A tyrosine on one of the target's helices marks this site, with a hydrophobic patch on one side and a cluster of charged and polar residues on the other. The target was a sigma-70 region 2 domain-containing protein (an RNA polymerase factor) from Thermogemmatispora, and the binder was a 65-residue miniprotein. All structures and binding outcomes here were computed, and none was measured.

Target sequence: MGSPHPLALNWEELYARLRRLVRRLIARYSVAAWRGQEEDLVEDIVQESVRRFIERQPRVERGEIEPVRSPEHLLFTIACNCCLDLYRRERRLIHTGGEYLPVLRGMEAGEATEQALERVYQQELFTIVAREVEHFPQGQRRALLIDLAELMSFDEEPTALQNAFLEQGIDLSHYRDWPEDRRQHEQRVALRNHAYRRLARLPSIRAYIAGHEH

Starting binder: MSYVGGILYLAGFPNPSYEKVLKKLEEYYEYEFKNYDDDEKEELKKEFEEDKKFLKEMYEKIKKQ

In silico complex, binder last:
Amino acid sequence: MGSPHPLALNWEELYARLRRLVRRLIARYSVAAWRGQEEDLVEDIVQESVRRFIERQPRVERGEIEPVRSPEHLLFTIACNCCLDLYRRERRLIHTGGEYLPVLRGMEAGEATEQALERVYQQELFTIVAREVEHFPQGQRRALLIDLAELMSFDEEPTALQNAFLEQGIDLSHYRDWPEDRRQHEQRVALRNHAYRRLARLPSIRAYIAGHEH
Amino acid sequence: MSYVGGILYLAGFPNPSYEKVLKKLEEYYEYEFKNYDDDEKEELKKEFEEDKKFLKEMYEKIKKQ
């Protein structure tokens, strides 16, 4: 069995995180019909997402769909789809029954909306990563940060990942061009690999990557 | 499936240098291969190929944006 049973999950923590995600999605869509009822919509979407998540289990058992390694990612993906479904329904209603609202024109780009949802999910993921890395053993943390900085540019405005680290008091630009000889580099590779293995075990990382397998 | 390729993809965002990320993925597995028994190396090879495939697919998606 490749995924935990729903009863084994920490639902208190999952609900809190899911509500935060859904609030961000609702705010980003800025649908006029949702104004004044945002918290009711958040709860409706959260509950529908959990219902769809739980209903998947029999289908996994029957072999109709593949199990997921991270239930957290699946739940967030379901919530994004629920928000998109509601957005599409509002767009259809505006087209069929009323005056065209200016907000509809800004939300007609389906690909742009999907990119906006992806950015929100990535921001949540980056926050989780930065918080976990801050608690890593010092050697593993430094080795990882040096390795990450080598992949980045610091000549522009900070990226979402760089900002997530800044929020934890970590300025990745300080790890740029870290001086080391060959032996120091070899030691850092070992520590960095341990750090990447720690990250790879995070449920949120697993969920994100599993959702992009196609 | 290994998730290290996904982490390296995220770290290269938004300035995707596929070559740099691939090199770091190769460096990661080169060290892992040295530290695993022959029996475990076949599973590691499979994970490495899956990570490479994931990276290639994700960077191709970025280019289409």

Residues numbered up to 65 below belong to the binder, and those above 100 to the target. The binder's first helix lay against that tyrosine, Tyr196, and the hydrophobic patch, while its second faced the polar cluster. Each mutant was made from, and compared with, the best design so far, called the template.

## Mutant 1

Leu10→Met with Glu57→Ala was predicted to leave binding essentially unchanged, so the template stayed. Methionine, also flexible and nonpolar, kept the first-helix leucine's contacts with the target's Leu125, Phe126 and Tyr208 and added Ile205. Glu57, in the third helix, had only grazed His214.

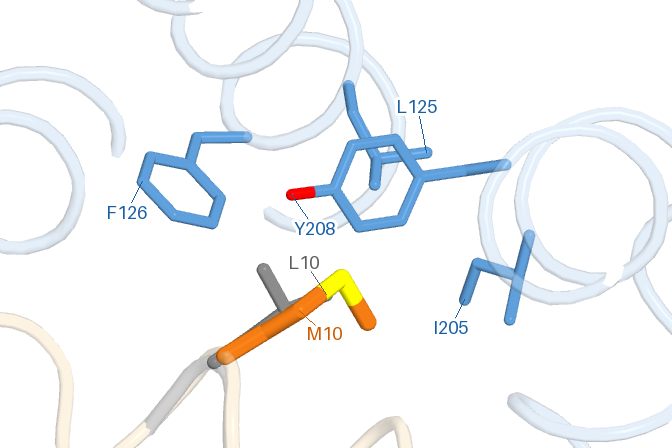
Leu10→Met beside Leu125, Phe126, Ile205 and Tyr208, with the old side chain gray, the new one orange and target residues blue. Only one of the repeated predictions is pictured each time, with dashes for its possible hydrogen bonds; the text counts only contacts that most of the models share.

## Mutant 2

With Ile7→Tyr and Lys24→Tyr, the binder was predicted to bind much worse. Ile7 had nestled among the target's Tyr196, Leu199, Ala200 and Ile205; the bulkier tyrosine met Leu125 instead, and the binder shifted. In the second helix, Tyr24 leaned on Tyr196 but could not replace the lysine's salt bridges to Asp147 and Glu150. Either loss may have mattered.

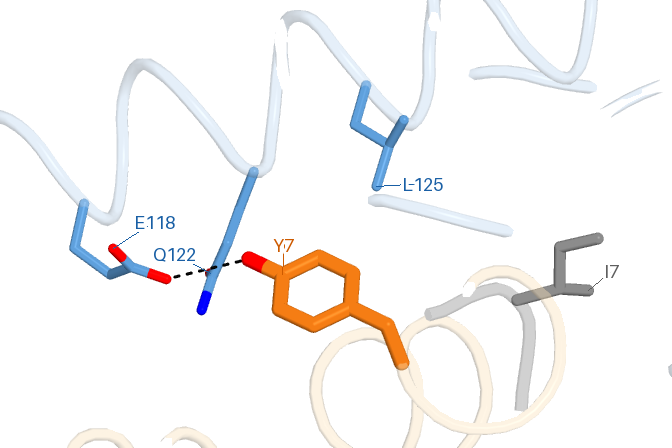
Ile7→Tyr near the target's Glu118, Gln122 and Leu125, with the old binder laid onto the new pose.

## Mutant 3

Leu8→Val and Asn15→Asp were together predicted to destabilize the complex. Leu8 had rested against the target's Tyr196, a contact the shorter valine lost as the binder moved. Loop position 15 made no lasting contact in either form, so lost nonpolar packing seemed the likelier cause.

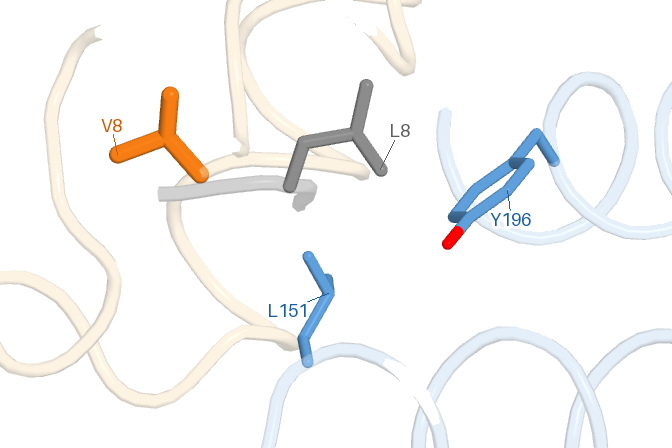
Leu8→Val with the target's Leu151 and Tyr196.

## Mutant 4

The mutant carrying Leu8→Asp and Pro14→Lys was predicted to bind far worse. Aspartate, short and costly to strip of water, hardly reached Tyr196. In the loop, Lys14 traded the proline's contact with the target's Thr159 for a salt bridge to Glu156, which apparently did not compensate.

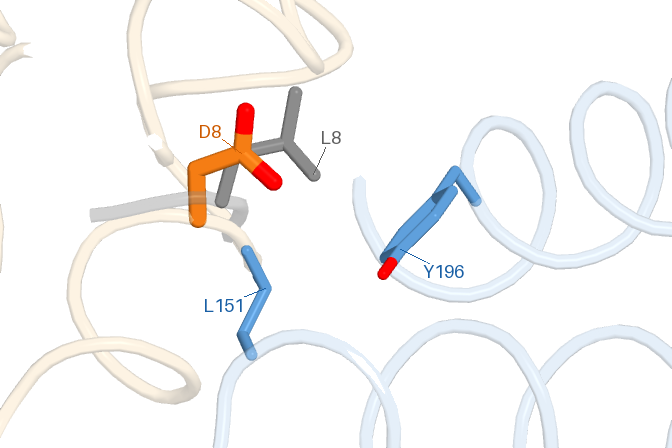
Leu8→Asp with the target's Leu151 and Tyr196.

## Mutant 5

Tyr28→Met plus Glu57→Leu was predicted to bind worse. Met28 retained the backbone hydrogen bond to the target's Asn193 and the packing against Asn193 and Tyr196, while Leu57 lay clear of the target. Nearby, Tyr31 lost touch with Asn193, but the contacts did not clearly explain the result.

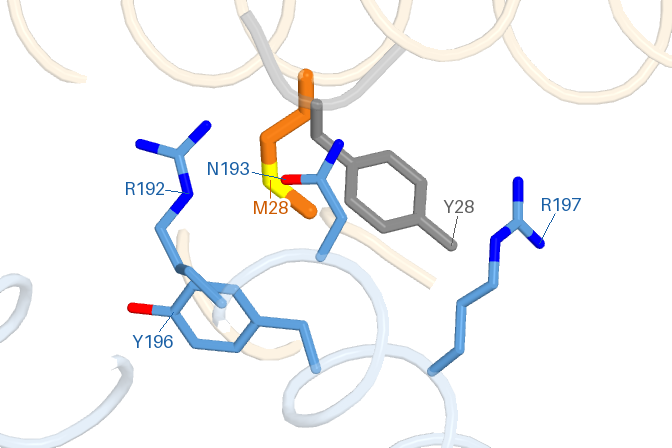
Tyr28→Met among the target's Arg192, Asn193, Tyr196 and Arg197.

## Mutant 6

Pairing Ile7→Tyr with Glu32→Arg was predicted to destabilize the complex greatly. Tyr7 again left the isoleucine's niche, meeting Leu125 and Tyr208. Glu32 had hydrogen-bonded to the target's Asn193 and formed a salt bridge with Arg197; arginine lost both and set positive charge beside positive charge. The binder shifted, also breaking Tyr28's backbone hydrogen bond.

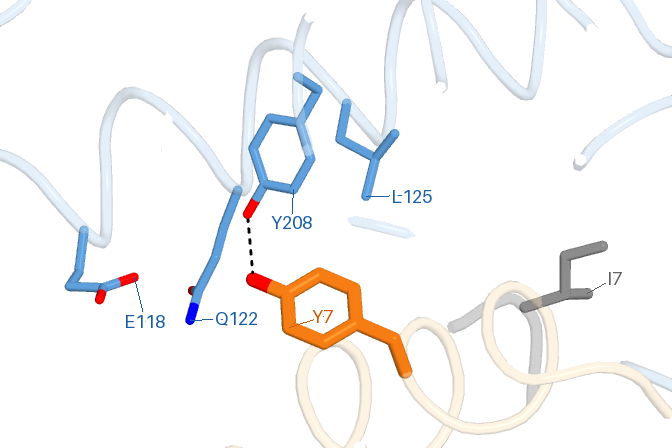
Ile7→Tyr near the target's Gln122, Leu125 and Tyr208, with the old binder laid onto the new pose.

## Mutant 7

Val4→Ala with Glu27→Lys was predicted to bind much worse. Alanine only brushed Tyr196, against which valine had packed, and the charge reversal at 27 removed a salt bridge to the target's Arg192. Both helices lost something, and the effects could not be separated.

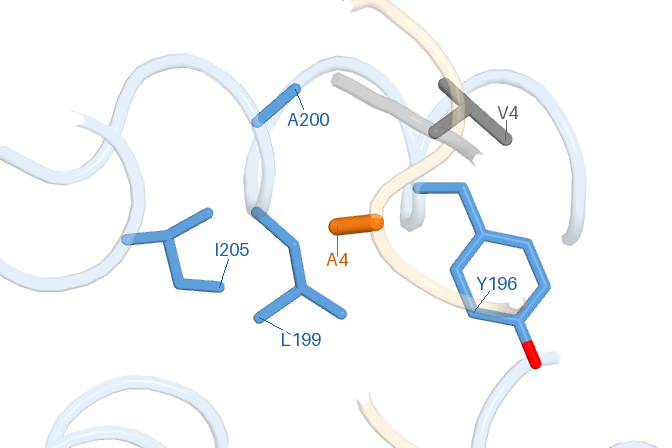
Val4→Ala beside the target's Tyr196, Leu199, Ala200 and Ile205.

## Mutant 8

Lys20→Gln and Lys24→Leu were predicted to destabilize the complex severely. The mutant could not be placed reliably, so its contacts were unknown. Lys20 had merely skimmed Glu150 and Leu151, whereas Lys24 had paired with the target's Asp147 and Glu150. Removing positive charge from this acidic spot probably hurt.

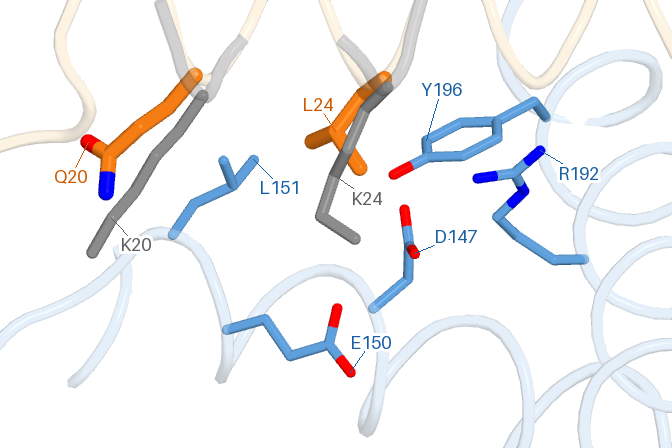
Lys24→Leu and Lys20→Gln near the target's Asp147, Glu150 and Leu151, with the mutant laid onto the template's pose.

## Mutant 9

With Tyr28→Lys and Glu32→His, the design was predicted to bind far worse, and its position on the target was uncertain. Both original residues had engaged Asn193. Trading an aromatic ring and an acid for lysine and histidine plausibly suited a surface bearing Arg192 and Arg197 poorly.

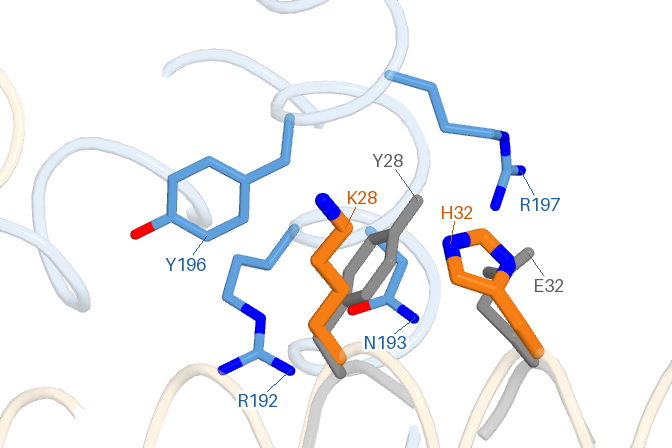
Tyr28→Lys and Glu32→His near the target's Arg192, Asn193, Tyr196 and Arg197, with the mutant laid onto the template's pose.

## Mutant 10

Met1→Phe combined with Ile7→Glu was predicted to bind worse. Glu7 touched Leu125 but abandoned the isoleucine's hydrophobic niche, a poor home for a carboxylate. The terminal methionine had scarcely engaged the target; phenylalanine settled against Tyr196 and may have softened the loss.

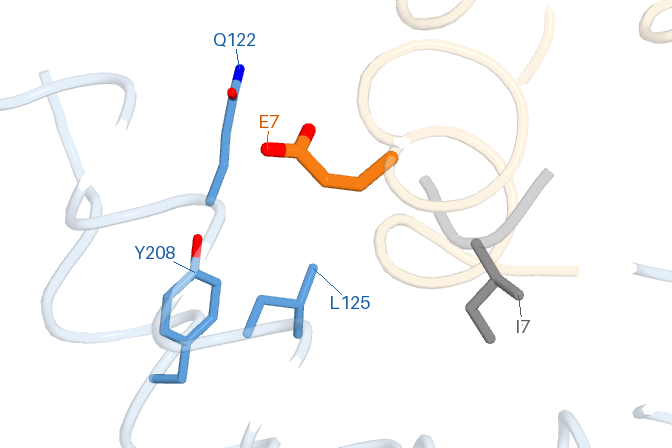
Ile7→Glu near the target's Gln122, Leu125 and Tyr208, with the old binder laid onto the new pose.

## Mutant 11

Ile7→Lys and Glu32→Leu were predicted to destabilize the complex strongly. No trustworthy arrangement emerged. The pair put a charge where the target was nonpolar and removed the partner of Asn193 and Arg197, so both replacements likely mismatched their surroundings.

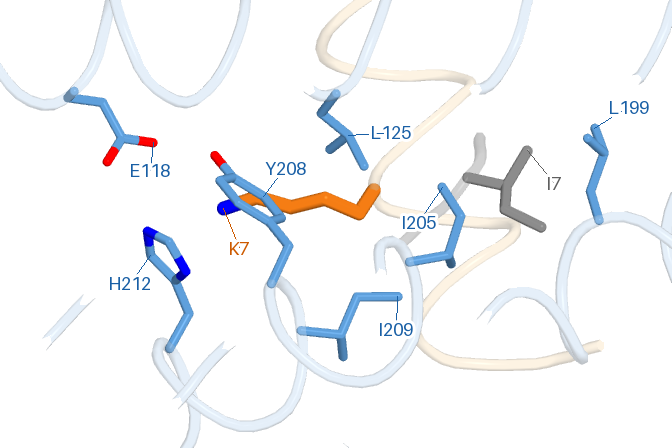
Ile7→Lys near the target's Leu125, Leu199 and Ile205, with the mutant laid onto the template's pose.

## Mutant 12

The mutant with Lys24→Trp and Met58→Phe was predicted to bind much worse, and it too could not be docked with confidence. Met58 had lain against the target's His212. Tryptophan, like tyrosine and leucine before it, offered Asp147 and Glu150 no countercharge, a plausible common cause.

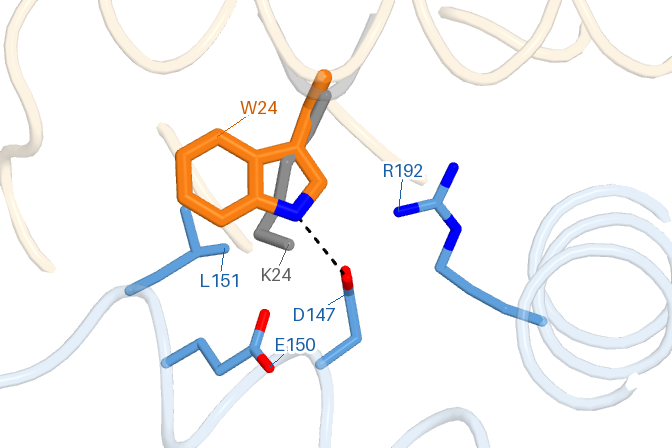
Lys24→Trp with the target's Asp147, Glu150, Leu151 and Arg192.

## Mutant 13

Tyr31→Ser with Gln65→Asn was predicted to destabilize the complex substantially. Tyr31 had covered the target's Val189, Ala190 and Asn193, whereas serine only hydrogen-bonded to Asn193. The terminal Asn65 gained a hydrogen bond to Gln115. These small polar contacts apparently could not replace a broad ring.

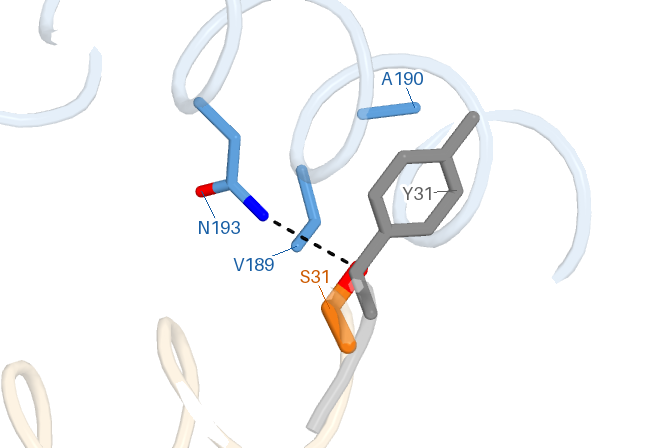
Tyr31→Ser beside the target's Val189, Ala190 and Asn193.

## Mutant 14

Val4→Ile with Gly6→Ile was predicted to bind better, and became the template. Where valine had touched Tyr196, Ile4 reached Leu125, Leu199, Ala200 and Ile205, much of the patch Ile7 had occupied. Tyr9 also came against the target's Asp147, suggesting that the first helix had reseated. Ile6 made no lasting contact, though replacing glycine may have steadied the helix.

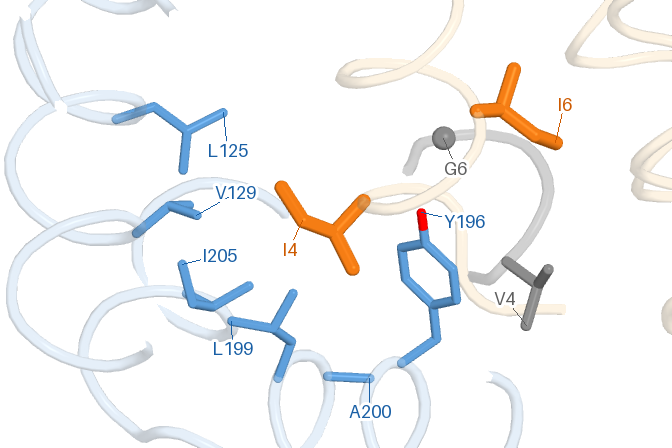
Val4→Ile and Gly6→Ile near the target's Leu125, Leu199, Ala200 and Ile205, with the old binder laid onto the new pose.

## Mutant 15

Tyr9→Arg plus Glu32→Val was predicted to bind far worse than this new template. Tyr9 had hydrogen-bonded to Asp147 and lain against Leu148 and Leu151; Arg9 met Ile209 and His212 in a different binding arrangement. Val32 lost the bonds to Asn193 and Arg197. Two anchors had probably gone at once.

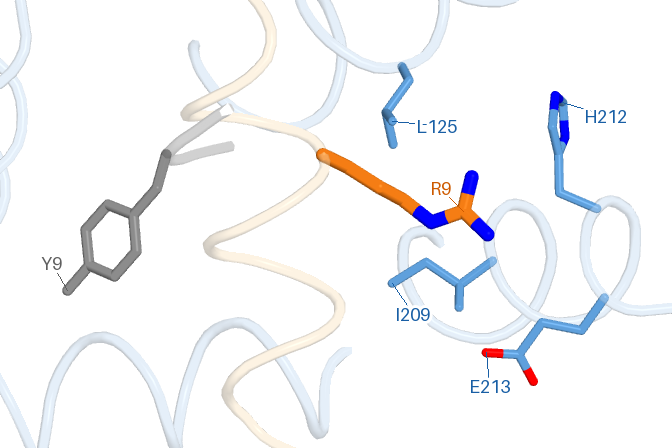
Tyr9→Arg near the target's Ile209, His212 and Glu213, with the old binder laid onto the new pose.

## Mutant 16

Ala11→Arg and Tyr36→Arg were predicted to stabilize the complex, and both were carried forward. Alanine had hardly reached the target's Gln122 and Phe126; arginine lay along both and formed a salt bridge with Glu118, to which Gln65 also gained a hydrogen bond. Loop position 36, previously out of contact, now brought like charge near Arg197, so Arg11 seemed the likelier contributor.

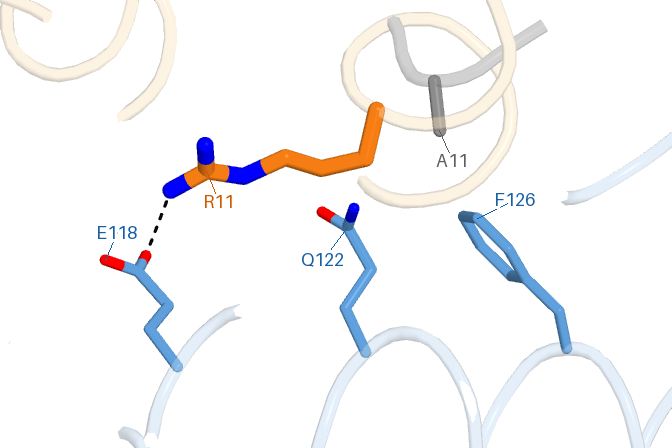
Ala11→Arg with the target's Glu118, Gln122 and Phe126.

## Mutant 17

With Gly12→Ala and Phe13→Met, the design was predicted to bind better, and both replacements were kept. Alanine's methyl group turned a glancing contact with the target's Met152 into packing. Met13 held Leu151 but released Met152, and Pro14 gained Ser153. A closer fit may have outweighed the loss of Arg11's salt bridge and of a hydrogen bond from Tyr9 to Tyr196.

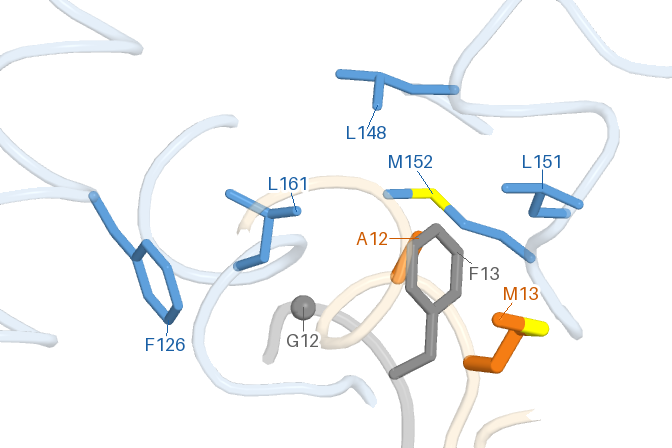
Gly12→Ala and Phe13→Met among the target's Phe126, Leu148, Leu151, Met152 and Leu161.

## What the predictions favor

Mutant 17 was the best design overall, predicted to bind much better than the start, with a confidently modelled interface. It carried Val4→Ile, Gly6→Ile, Ala11→Arg, Gly12→Ala, Phe13→Met and Tyr36→Arg.

Final binder: MSYIGIILYLRAMPNPSYEKVLKKLEEYYEYEFKNRDDDEKEELKKEFEEDKKFLKEMYEKIKKQ

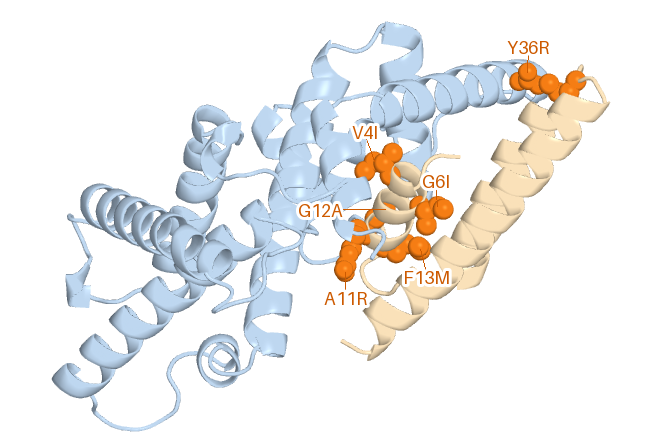
The final complex, with the target pale blue, the binder pale orange and side chains that differ from the start as orange spheres.

Because replacements came in pairs, individual preferences remained inferences. Along the binder's first helix, the predictions favored aliphatic side chains on the hydrophobic patch: Ile4 against Leu125, Val129, Ala200 and Ile205, and Leu8, which ended up against Phe126, Val129 and Leu161. Ile7 and Leu10 had occupied this patch initially but were no longer among the final contacts. Also favored were Tyr9 at Asp147 and Tyr196, a long Arg11 along Gln122 and Phe126, a small Ala12 at Met152, and a nonpolar Met13 at Leu151.

Along the second helix, the predictions favored complementary charges: Lys24 for Asp147 and Glu150, Glu27 for Arg192, and Glu32 for Arg197 and Asn193. Between them, they favored aromatic rings at 28 and 31, covering Asn193 and its surroundings. The changes to avoid were charge or tyrosine at 7 in the starting arrangement, smaller side chains at 4, 8 or 31, loss of the tyrosine at 9 or 28, and removal or reversal of the charges at 24, 27 and 32.